# Designing a nanobody against small ribosomal subunit protein uS19

Target, uS19: MGRSSKKGPYIDPKLKKKIDELNRTGERRVIRTWARDCTIFPEMVGHTIAVHDGRRHVPIYITEQMVGHKLGEFAPTRTYRGHGKDAERTTRRR

Starting nanobody, numbered sequentially like the target: QVQLQESGGGLVQAGGSLKLSCTASGLTFGYYLLGWFRQIARKKREFVASINGDSGIANYLDSVKGRFIISRDDAKNTLYLQMNSLKPEDTAVYYCAAIVLDESGGDLTLREYWGQGTQVTVSS

The two are predicted to dock like this:
Amino acid sequence: MGRSSKKGPYIDPKLKKKIDELNRTGERRVIRTWARDCTIFPEMVGHTIAVHDGRRHVPIYITEQMVGHKLGEFAPTRTYRGHGKDAERTTRRR
Amino acid sequence: QVQLQESGGGLVQAGGSLKLSCTASGLTFGYYLLGWFRQIARKKREFVASINGDSGIANYLDSVKGRFIISRDDAKNTLYLQMNSLKPEDTAVYYCAAIVLDESGGDLTLREYWGQGTQVTVSS
């Protein structure tokens, strides 16, 4: 795992190491990452990961249903979605 | 000094509804992850729902999907959980949580805040 995206799921080595450390110690802390293309693997479930969306880190609580998806799917970039407030499913207050 | 205060819990018959509220002080809901968790007696705290403060994207535990709706009112600094079609297995202490990203000072600081919990009891 950790191969290029052309050959299969990408597992970011730095993120994997941090997850493995937290699971070994039983600690739960928010993990910051830039690895939007990292596939969500089962050991991540129950952790909060702050994923960069091009402007800031967006925290995501990892659930079992997310396993196999990419981290970036849950922190969409805002450039192509216009003003960042008007996505019908993503904002209700406008 | 961030504080989260839950309200709206109580006793309800199966099939009924409750709306939980979580009011924040000391922070403005914005670029944060906001969520509800629950603790059923003698079990680990369980994720229920989350909403991303910036994108508005919500995620739900499969067993509550379609019955629970997470929302927020930024003007009131309040997070909500509308719970419909309640079942006895929904009985738990419900906790509000916020993951706050503090970008002041050039560094990104991550903090978790939790409320004290509100009891929801669903009788058959």

Every structure and every effect on binding described here was predicted by computer rather than measured.

## Around the target's Tyr61 and Arg56

The first mutant had valine in place of the nanobody's Leu33, a CDR1 residue resting on target Pro59, Ile60 and Tyr61. Predicted binding was improved, making this the best design so far. Val33 gave up target Tyr61, while nanobody Ile57 gained target Phe74 and nanobody Asp62 left target Gln65. The shorter side chain may have let CDR2 settle closer.

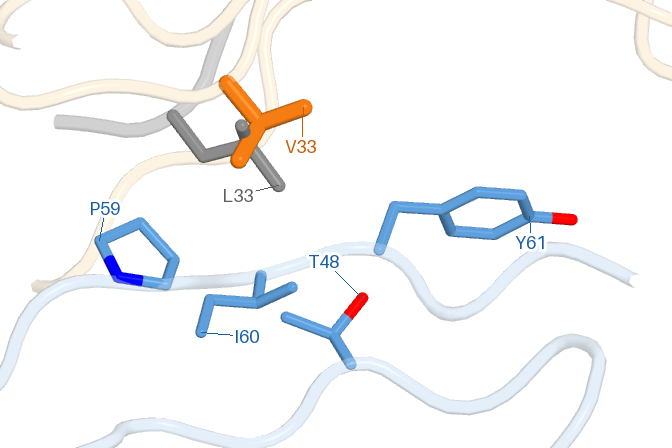
Valine in place of Leu33 near target Pro59, Ile60 and Tyr61, with the old side chain gray, the new one orange and target residues blue. Throughout, dashed lines are the polar contacts of just the one model drawn; the description keeps to bonds found in a majority of the models.

Next came isoleucine in place of Ala58, which had no lasting target contact, and serine in place of Glu103, which grazed target Arg56. The pair was predicted to boost binding and was kept. Neither new residue engaged the target steadily, and nanobody Val33 lost target Ile60, so the contacts leave the gain unexplained.

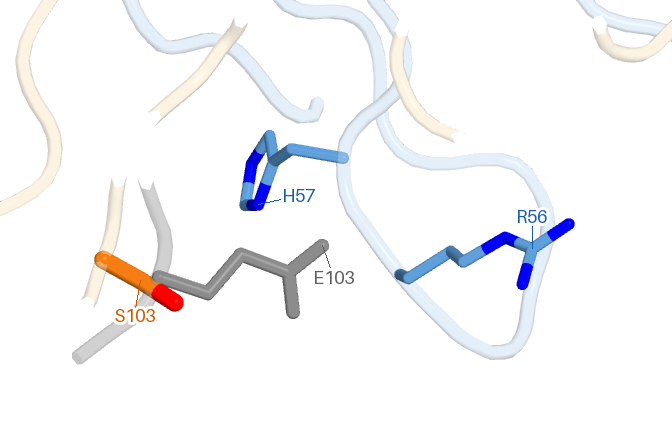
Serine in place of Glu103, near target Arg56 and His57.

## The target's Val30 and Phe74 patches

In CDR3, serine went in place of Leu108, which lay against target Arg32 and His57, and glutamine in place of Leu110, which covered target Val30 and Thr48. Predicted binding fell sharply, and no reliable complex emerged. Polar side chains probably could not replace the leucines' hydrophobic cover.

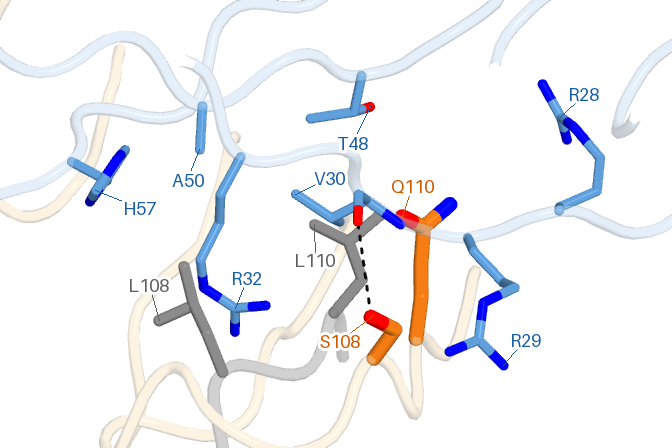
Serine in place of Leu108 and glutamine in place of Leu110, near target Val30, Arg32, Thr48 and His57.

Another mutant carried threonine in place of CDR2's Ile57, which sat on target Phe74 and Pro76, and tyrosine in place of Thr109, which brushed target Val30. This was expected to hurt. Tyr109 stayed marginal, Thr57 made no lasting contact, and nanobody Leu101 lost target Val58. Threonine may be too small and polar for those two rings.

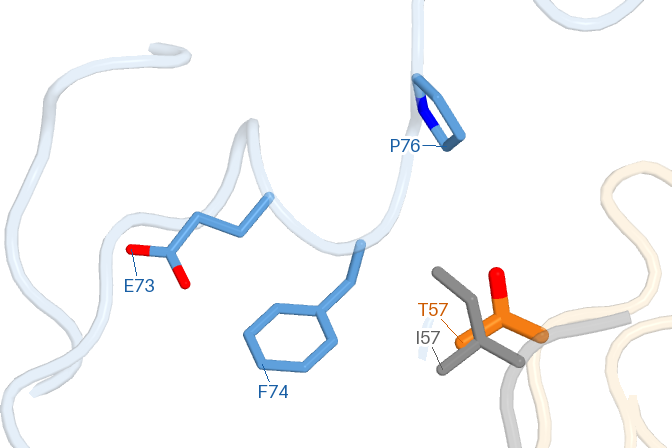
Threonine in place of Ile57, near target Phe74 and Pro76.

Tryptophan was tried in place of Asn52, which hydrogen-bonded to the backbone of target Pro59, with phenylalanine in place of Asp54, then salt-bridged to target Arg56. Predicted binding was greatly reduced. The nanobody could not be placed with confidence, perhaps because the rings crowded CDR2 and removed its backbone bond.

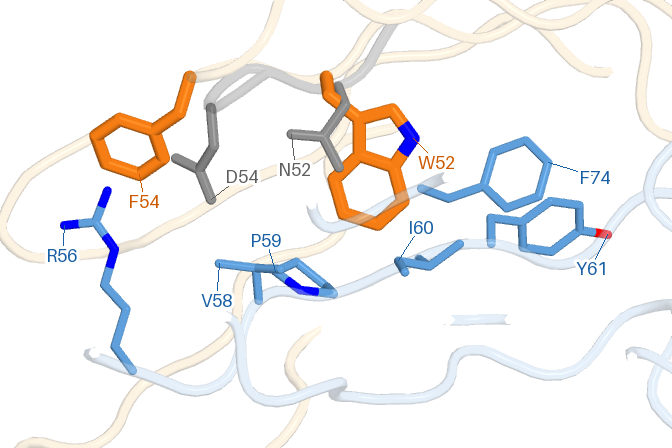
Tryptophan in place of Asn52 and phenylalanine in place of Asp54, laid onto the earlier pose near target Arg56 and Pro59.

The following mutant had asparagine in place of Ser55, which touched target Pro76, and leucine in place of CDR3's Ile99, which met target Thr48 and Tyr61. It was expected to help and became the best design so far. Asn55 hydrogen-bonded to the backbone of target Phe74, Leu99 kept only target Tyr61, and nanobody Leu101 left target Val58. The longer reach of asparagine's amide is a plausible reason, though neither mutation was tested alone.

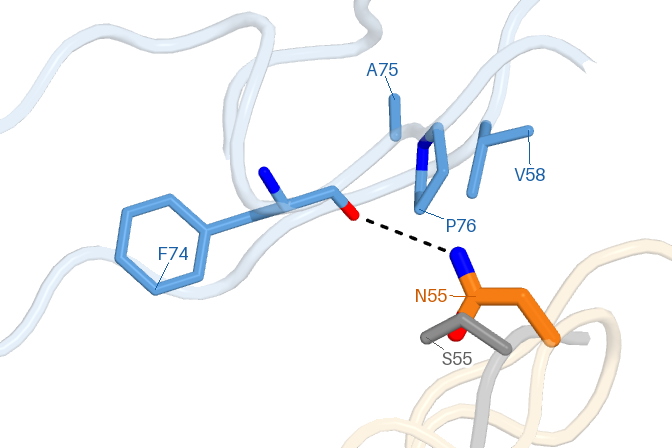
Asparagine in place of Ser55, near target Phe74 and Pro76.

Methionine in place of Tyr31, which leaned on target Arg56, was combined with alanine in place of Leu99, the neighbour of target Tyr61. Together they were predicted to diminish binding severely, leaving the binding mode uncertain. Alanine may have left a gap beside the target's ring, and methionine lacks a flat face to offer arginine.

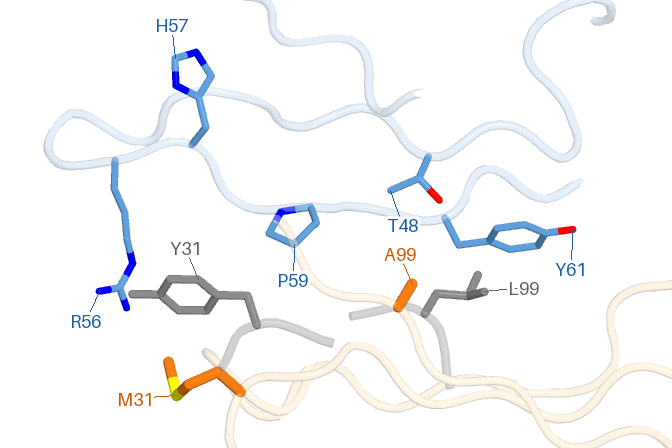
Methionine in place of Tyr31 and alanine in place of Leu99, near target Arg56 and Tyr61.

Then came glutamate in place of Leu108, which lay along target Arg32, and aspartate in place of Glu112, which skimmed target Arg28. Predicted binding was much reduced, with no trustworthy arrangement of the two proteins. A nearby arginine does not guarantee a home for an acid, and leucine probably suited the nonpolar part of that side chain.

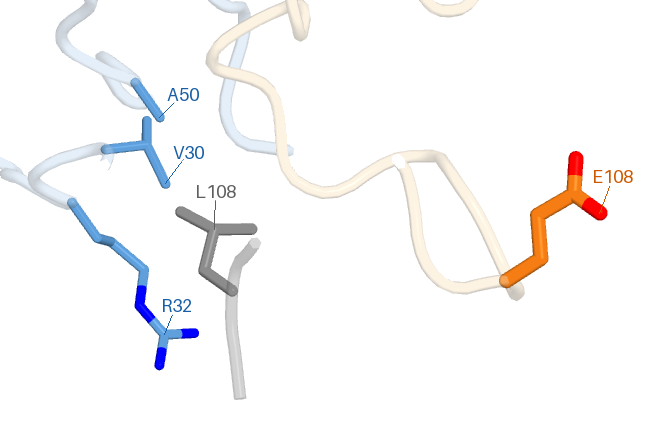
Glutamate in place of Leu108, laid onto the earlier pose near target Val30 and Arg32.

## From the target's Arg56 to Pro76

One mutant had aspartate in place of Gly30, which made no steady contact, and valine in place of Asp54, by now only grazing target Val58 and Pro59. Predicted binding improved, and both mutations were carried forward. Asp30 had no steady partner in this model, while Val54 nestled against target Val58. A compact hydrophobic group likely suited that neighbour better than a charge.

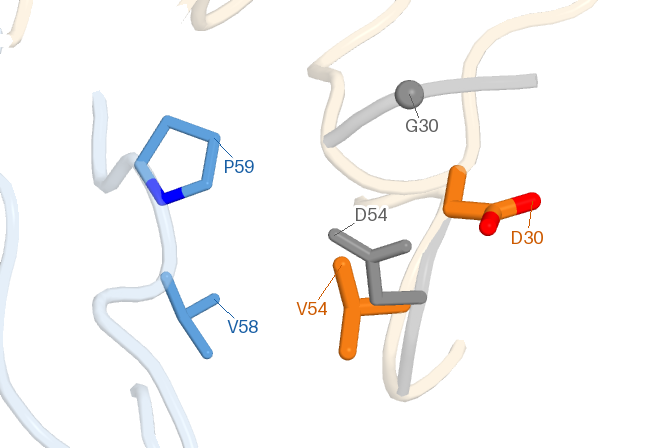
Valine in place of Asp54 and aspartate in place of Gly30, with target Val58 and Pro59.

Tryptophan in place of Tyr31, which touched target Arg56 and Pro59, came with glutamate in place of Asp107, which had no regular partner. The combination was predicted to diminish binding. Trp31 kept target Arg56 and traded Pro59 for Val58, while Glu107 stayed unengaged. These contacts give no clear reason for the loss.

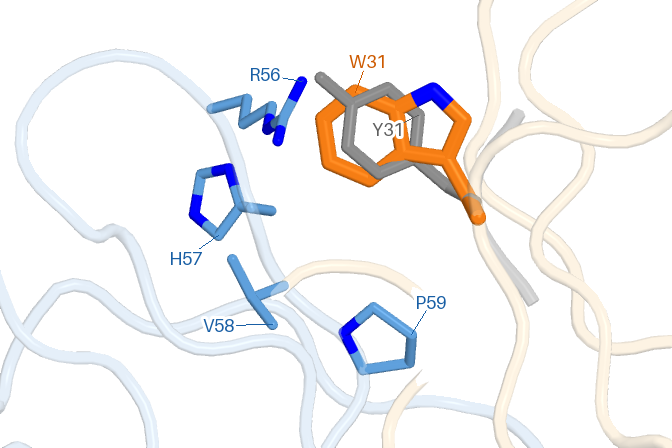
Tryptophan in place of Tyr31, near target Arg56, Val58 and Pro59.

Glycine then went in place of Asn55, the hydrogen-bond partner of target Phe74's backbone, and aspartate in place of Ser103, which had no steady contact. This was expected to hurt badly, and the modelled complex was unreliable. Glycine removed the bonding side chain and may also have loosened CDR2.

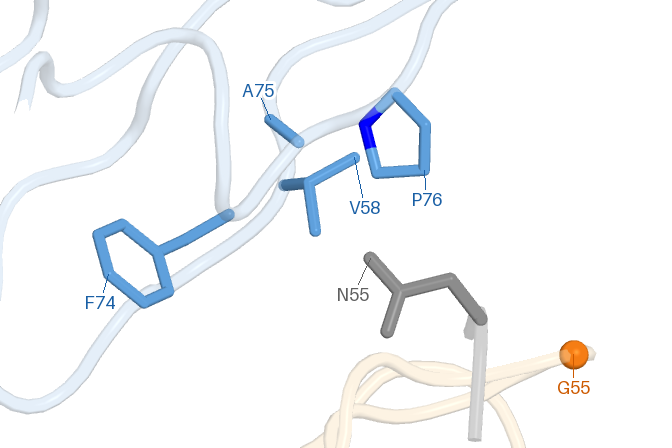
Glycine in place of Asn55, near target Phe74 and Pro76.

The next mutant put valine in place of Ile57, on target Phe74 and Pro76, and tyrosine in place of Asn59, on target Met66. Predicted binding dropped steeply. The nanobody shifted, with Val57 meeting target Pro76 and Tyr80, while Tyr59 touched target Met66 and Phe74 and hydrogen-bonded to target Gln65. The large ring may have made these contacts at the expense of the overall fit.

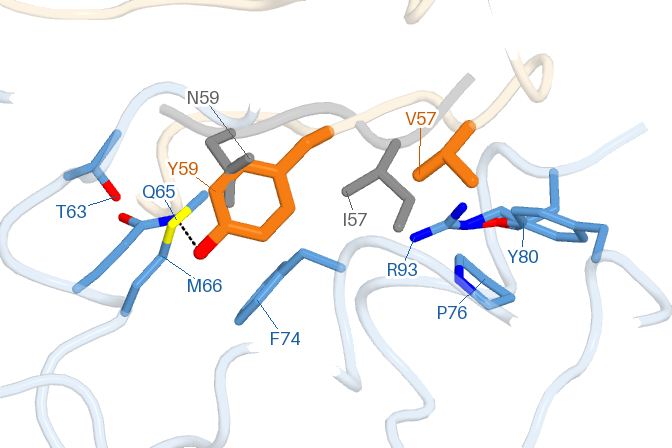
Valine in place of Ile57 and tyrosine in place of Asn59, near target Gln65, Met66, Phe74 and Pro76.

Phenylalanine was placed at two sites: in place of Val54, against target Val58, and in place of Leu101, among target Val30, Ala50 and Pro59. A large loss of binding was predicted. Phe54 spread across target Arg56, Val58 and Pro59 and formed a backbone hydrogen bond to that arginine. However, the nanobody moved, its Phe101 lost target Ala50, and its Tyr31 left target Arg56. One or both rings were probably too bulky.

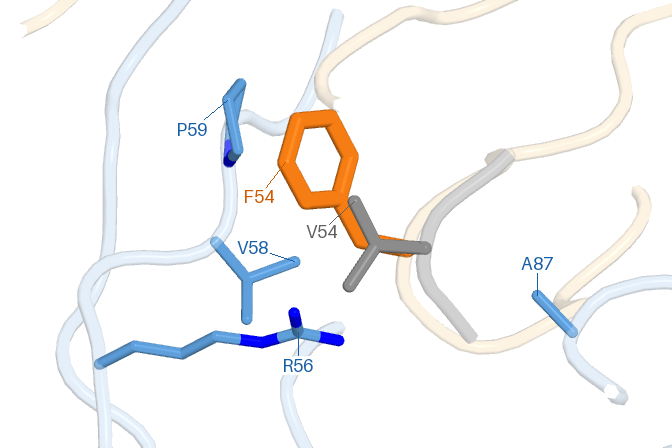
Phenylalanine in place of Val54 near target Arg56, Val58 and Pro59, with the old binder laid onto the new pose.

Glutamate in place of Tyr31, beside target Arg56 and Pro59, was paired with leucine in place of Asn59, beside target Met66. Predicted binding was essentially unchanged, so the best design so far stood. Glu31 formed a salt bridge with target Arg56, Leu59 added target Phe74, and nanobody Leu101 gained target His57 and Val58. These gains may only have offset the missing ring.

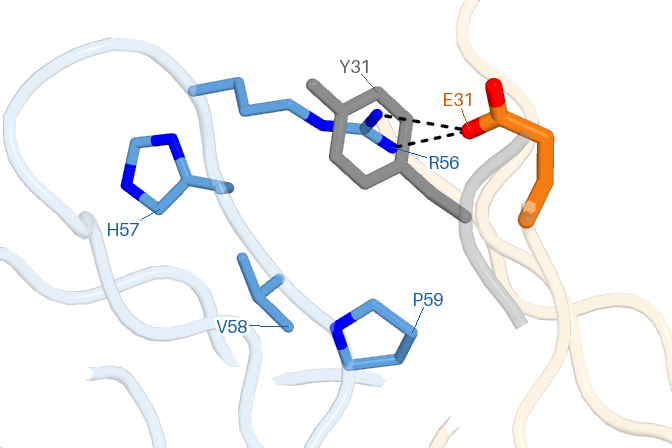
Glutamate in place of Tyr31, near target Arg56 and Pro59.

## The target's strands and flanking loops

In CDR3, tryptophan went in place of Leu99, against target Tyr61, and methionine in place of Leu101, against target Val30, Ala50 and Pro59. The pair was expected to hurt considerably. Trp99 kept target Tyr61 and Met101 lost target Ala50, while nanobody Tyr60 and Asp62 gained backbone hydrogen bonds to target Gln65. Those bonds apparently could not compensate for a poorer fit on the strands.

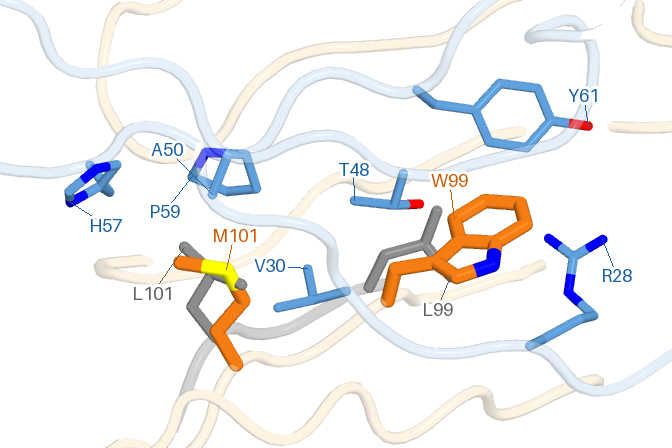
Tryptophan in place of Leu99 and methionine in place of Leu101, near target Val30, Ala50, Pro59 and Tyr61.

Aspartate was tried in place of Tyr32, which brushed target Pro59, with tyrosine in place of Leu110, which covered target Val30 and Thr48. Predicted binding was far weaker. In a displaced complex, Asp32 met target Pro59, Tyr110 traded target Thr48 for Arg29, and nanobody Tyr31 lost target Arg56. The ring may not have fitted leucine's niche, and a charge likely suited proline poorly.

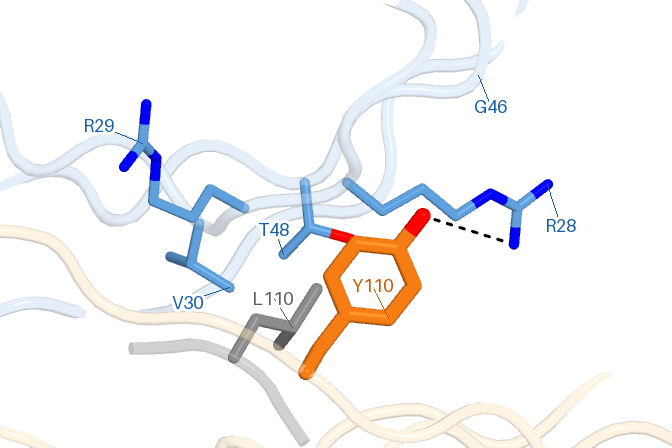
Tyrosine in place of Leu110, near target Arg29, Val30 and Thr48.

In CDR1, asparagine in place of Phe29, which had no steady target contact, accompanied tryptophan in place of Tyr31, on target Arg56 and Pro59. This mutant was predicted to boost binding and became the best design so far. Trp31 hydrogen-bonded to the backbone of target His57, nanobody Val54 gained target Arg56, and Asn29 stayed unengaged. Since the same tryptophan had appeared in a poorer mutant, its value seems to depend on context, and Asn29 may have let the loop present it differently.

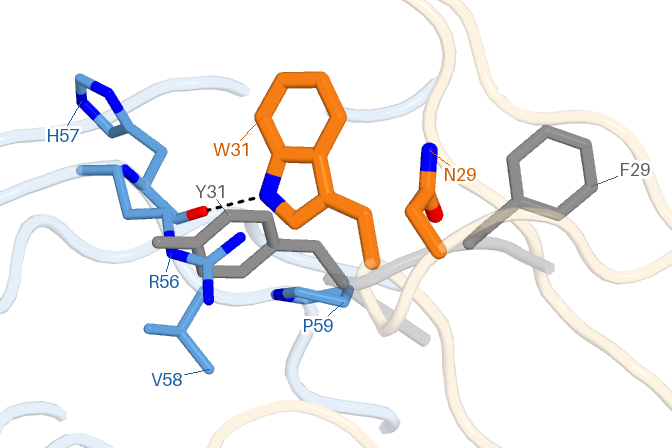
Tryptophan in place of Tyr31 and asparagine in place of Phe29, with target Arg56 and His57.

Tyrosine went in place of both Asn52, bonded to target Pro59's backbone, and Ile57, seated on target Phe74 and Pro76. Predicted binding was reduced drastically, and no dependable complex was found. As with tryptophan at nanobody position 52, a ring probably cost both space and the hydrogen bond.

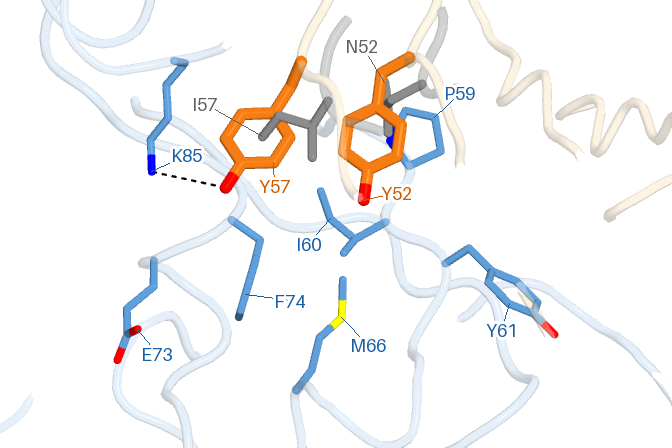
Tyrosine in place of Asn52 and Ile57, near target Pro59 and Phe74.

Tryptophan in place of Asn55, bonded to target Phe74's backbone, was joined by phenylalanine in place of Leu108, on target Val30 and Arg32. The mutations were predicted to diminish binding greatly. Trp55 touched target Arg78 and hydrogen-bonded to target Asp53 and the backbone of target Pro76, while Phe108 added target Ala50 and His57. Broader contact did not help, possibly because the bond to target Phe74 was gone.

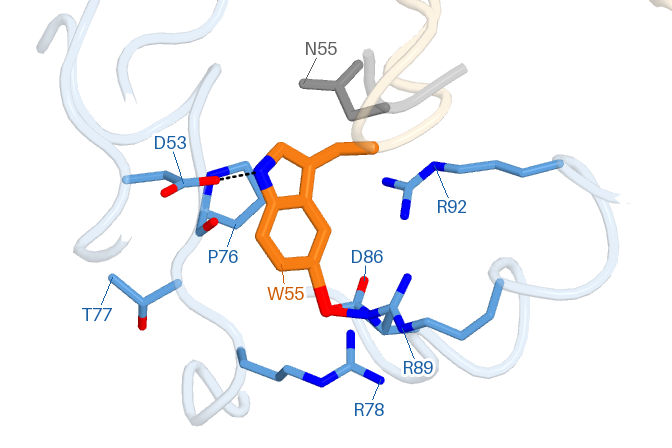
Tryptophan in place of Asn55, near target Asp53, Pro76 and Arg78.

## The interface as a whole

The best design overall was the mutant that introduced Asn29 and Trp31, and its predicted binding was far better than the starting nanobody's. It also carried Asp30, Val33, Val54, Asn55, Ile58, Leu99 and Ser103.

Its sequence: QVQLQESGGGLVQAGGSLKLSCTASGLTNDWYVLGWFRQIARKKREFVASINGVNGIINYLDSVKGRFIISRDDAKNTLYLQMNSLKPEDTAVYYCAALVLDSSGGDLTLREYWGQGTQVTVSS

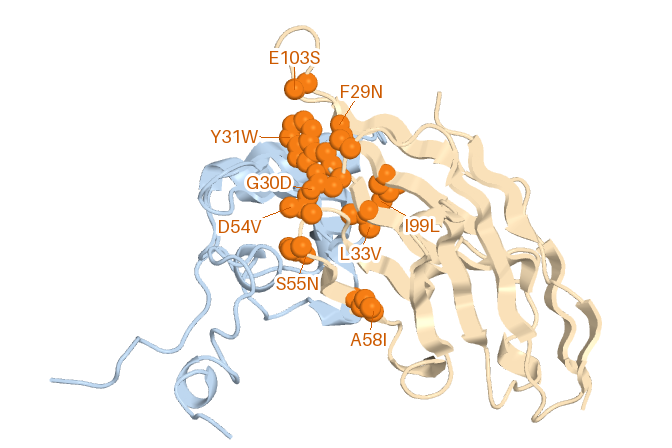
The final complex, with the target pale blue, the nanobody pale orange and side chains that differ from the start as orange spheres.

The predictions favored medium-sized aliphatic side chains across the interface, although most mutations came in pairs, which limits conclusions about single positions. In CDR3, these were leucines: Leu99 on target Tyr61, Leu101 on target Val30 and Pro59, Leu108 on target Val30 and Arg32, and Leu110 on target Val30 and Thr48. Elsewhere, nanobody Val33 met target Pro59, Val54 met target Arg56 and Val58, and Ile57 met target Phe74 and Pro76. The framework's Phe37 and Phe47, never varied, also lay against target Tyr61.

The favored polar groups bonded to the target's backbone: nanobody Asn52 to target Pro59, Asn55 to target Phe74, and Trp31, in the company of Asn29, to target His57. In the final model, nanobody Asp30 and Glu112 also formed salt bridges with target Arg56 and Arg28, respectively.

The predictions argued against shrinking the CDR3 leucines or Ile57, making them polar, or giving up Asn52 or Asn55. They also disfavored mutants that brought aromatic rings into CDR2 or the CDR3 leucine positions, even when those rings reached more of the target.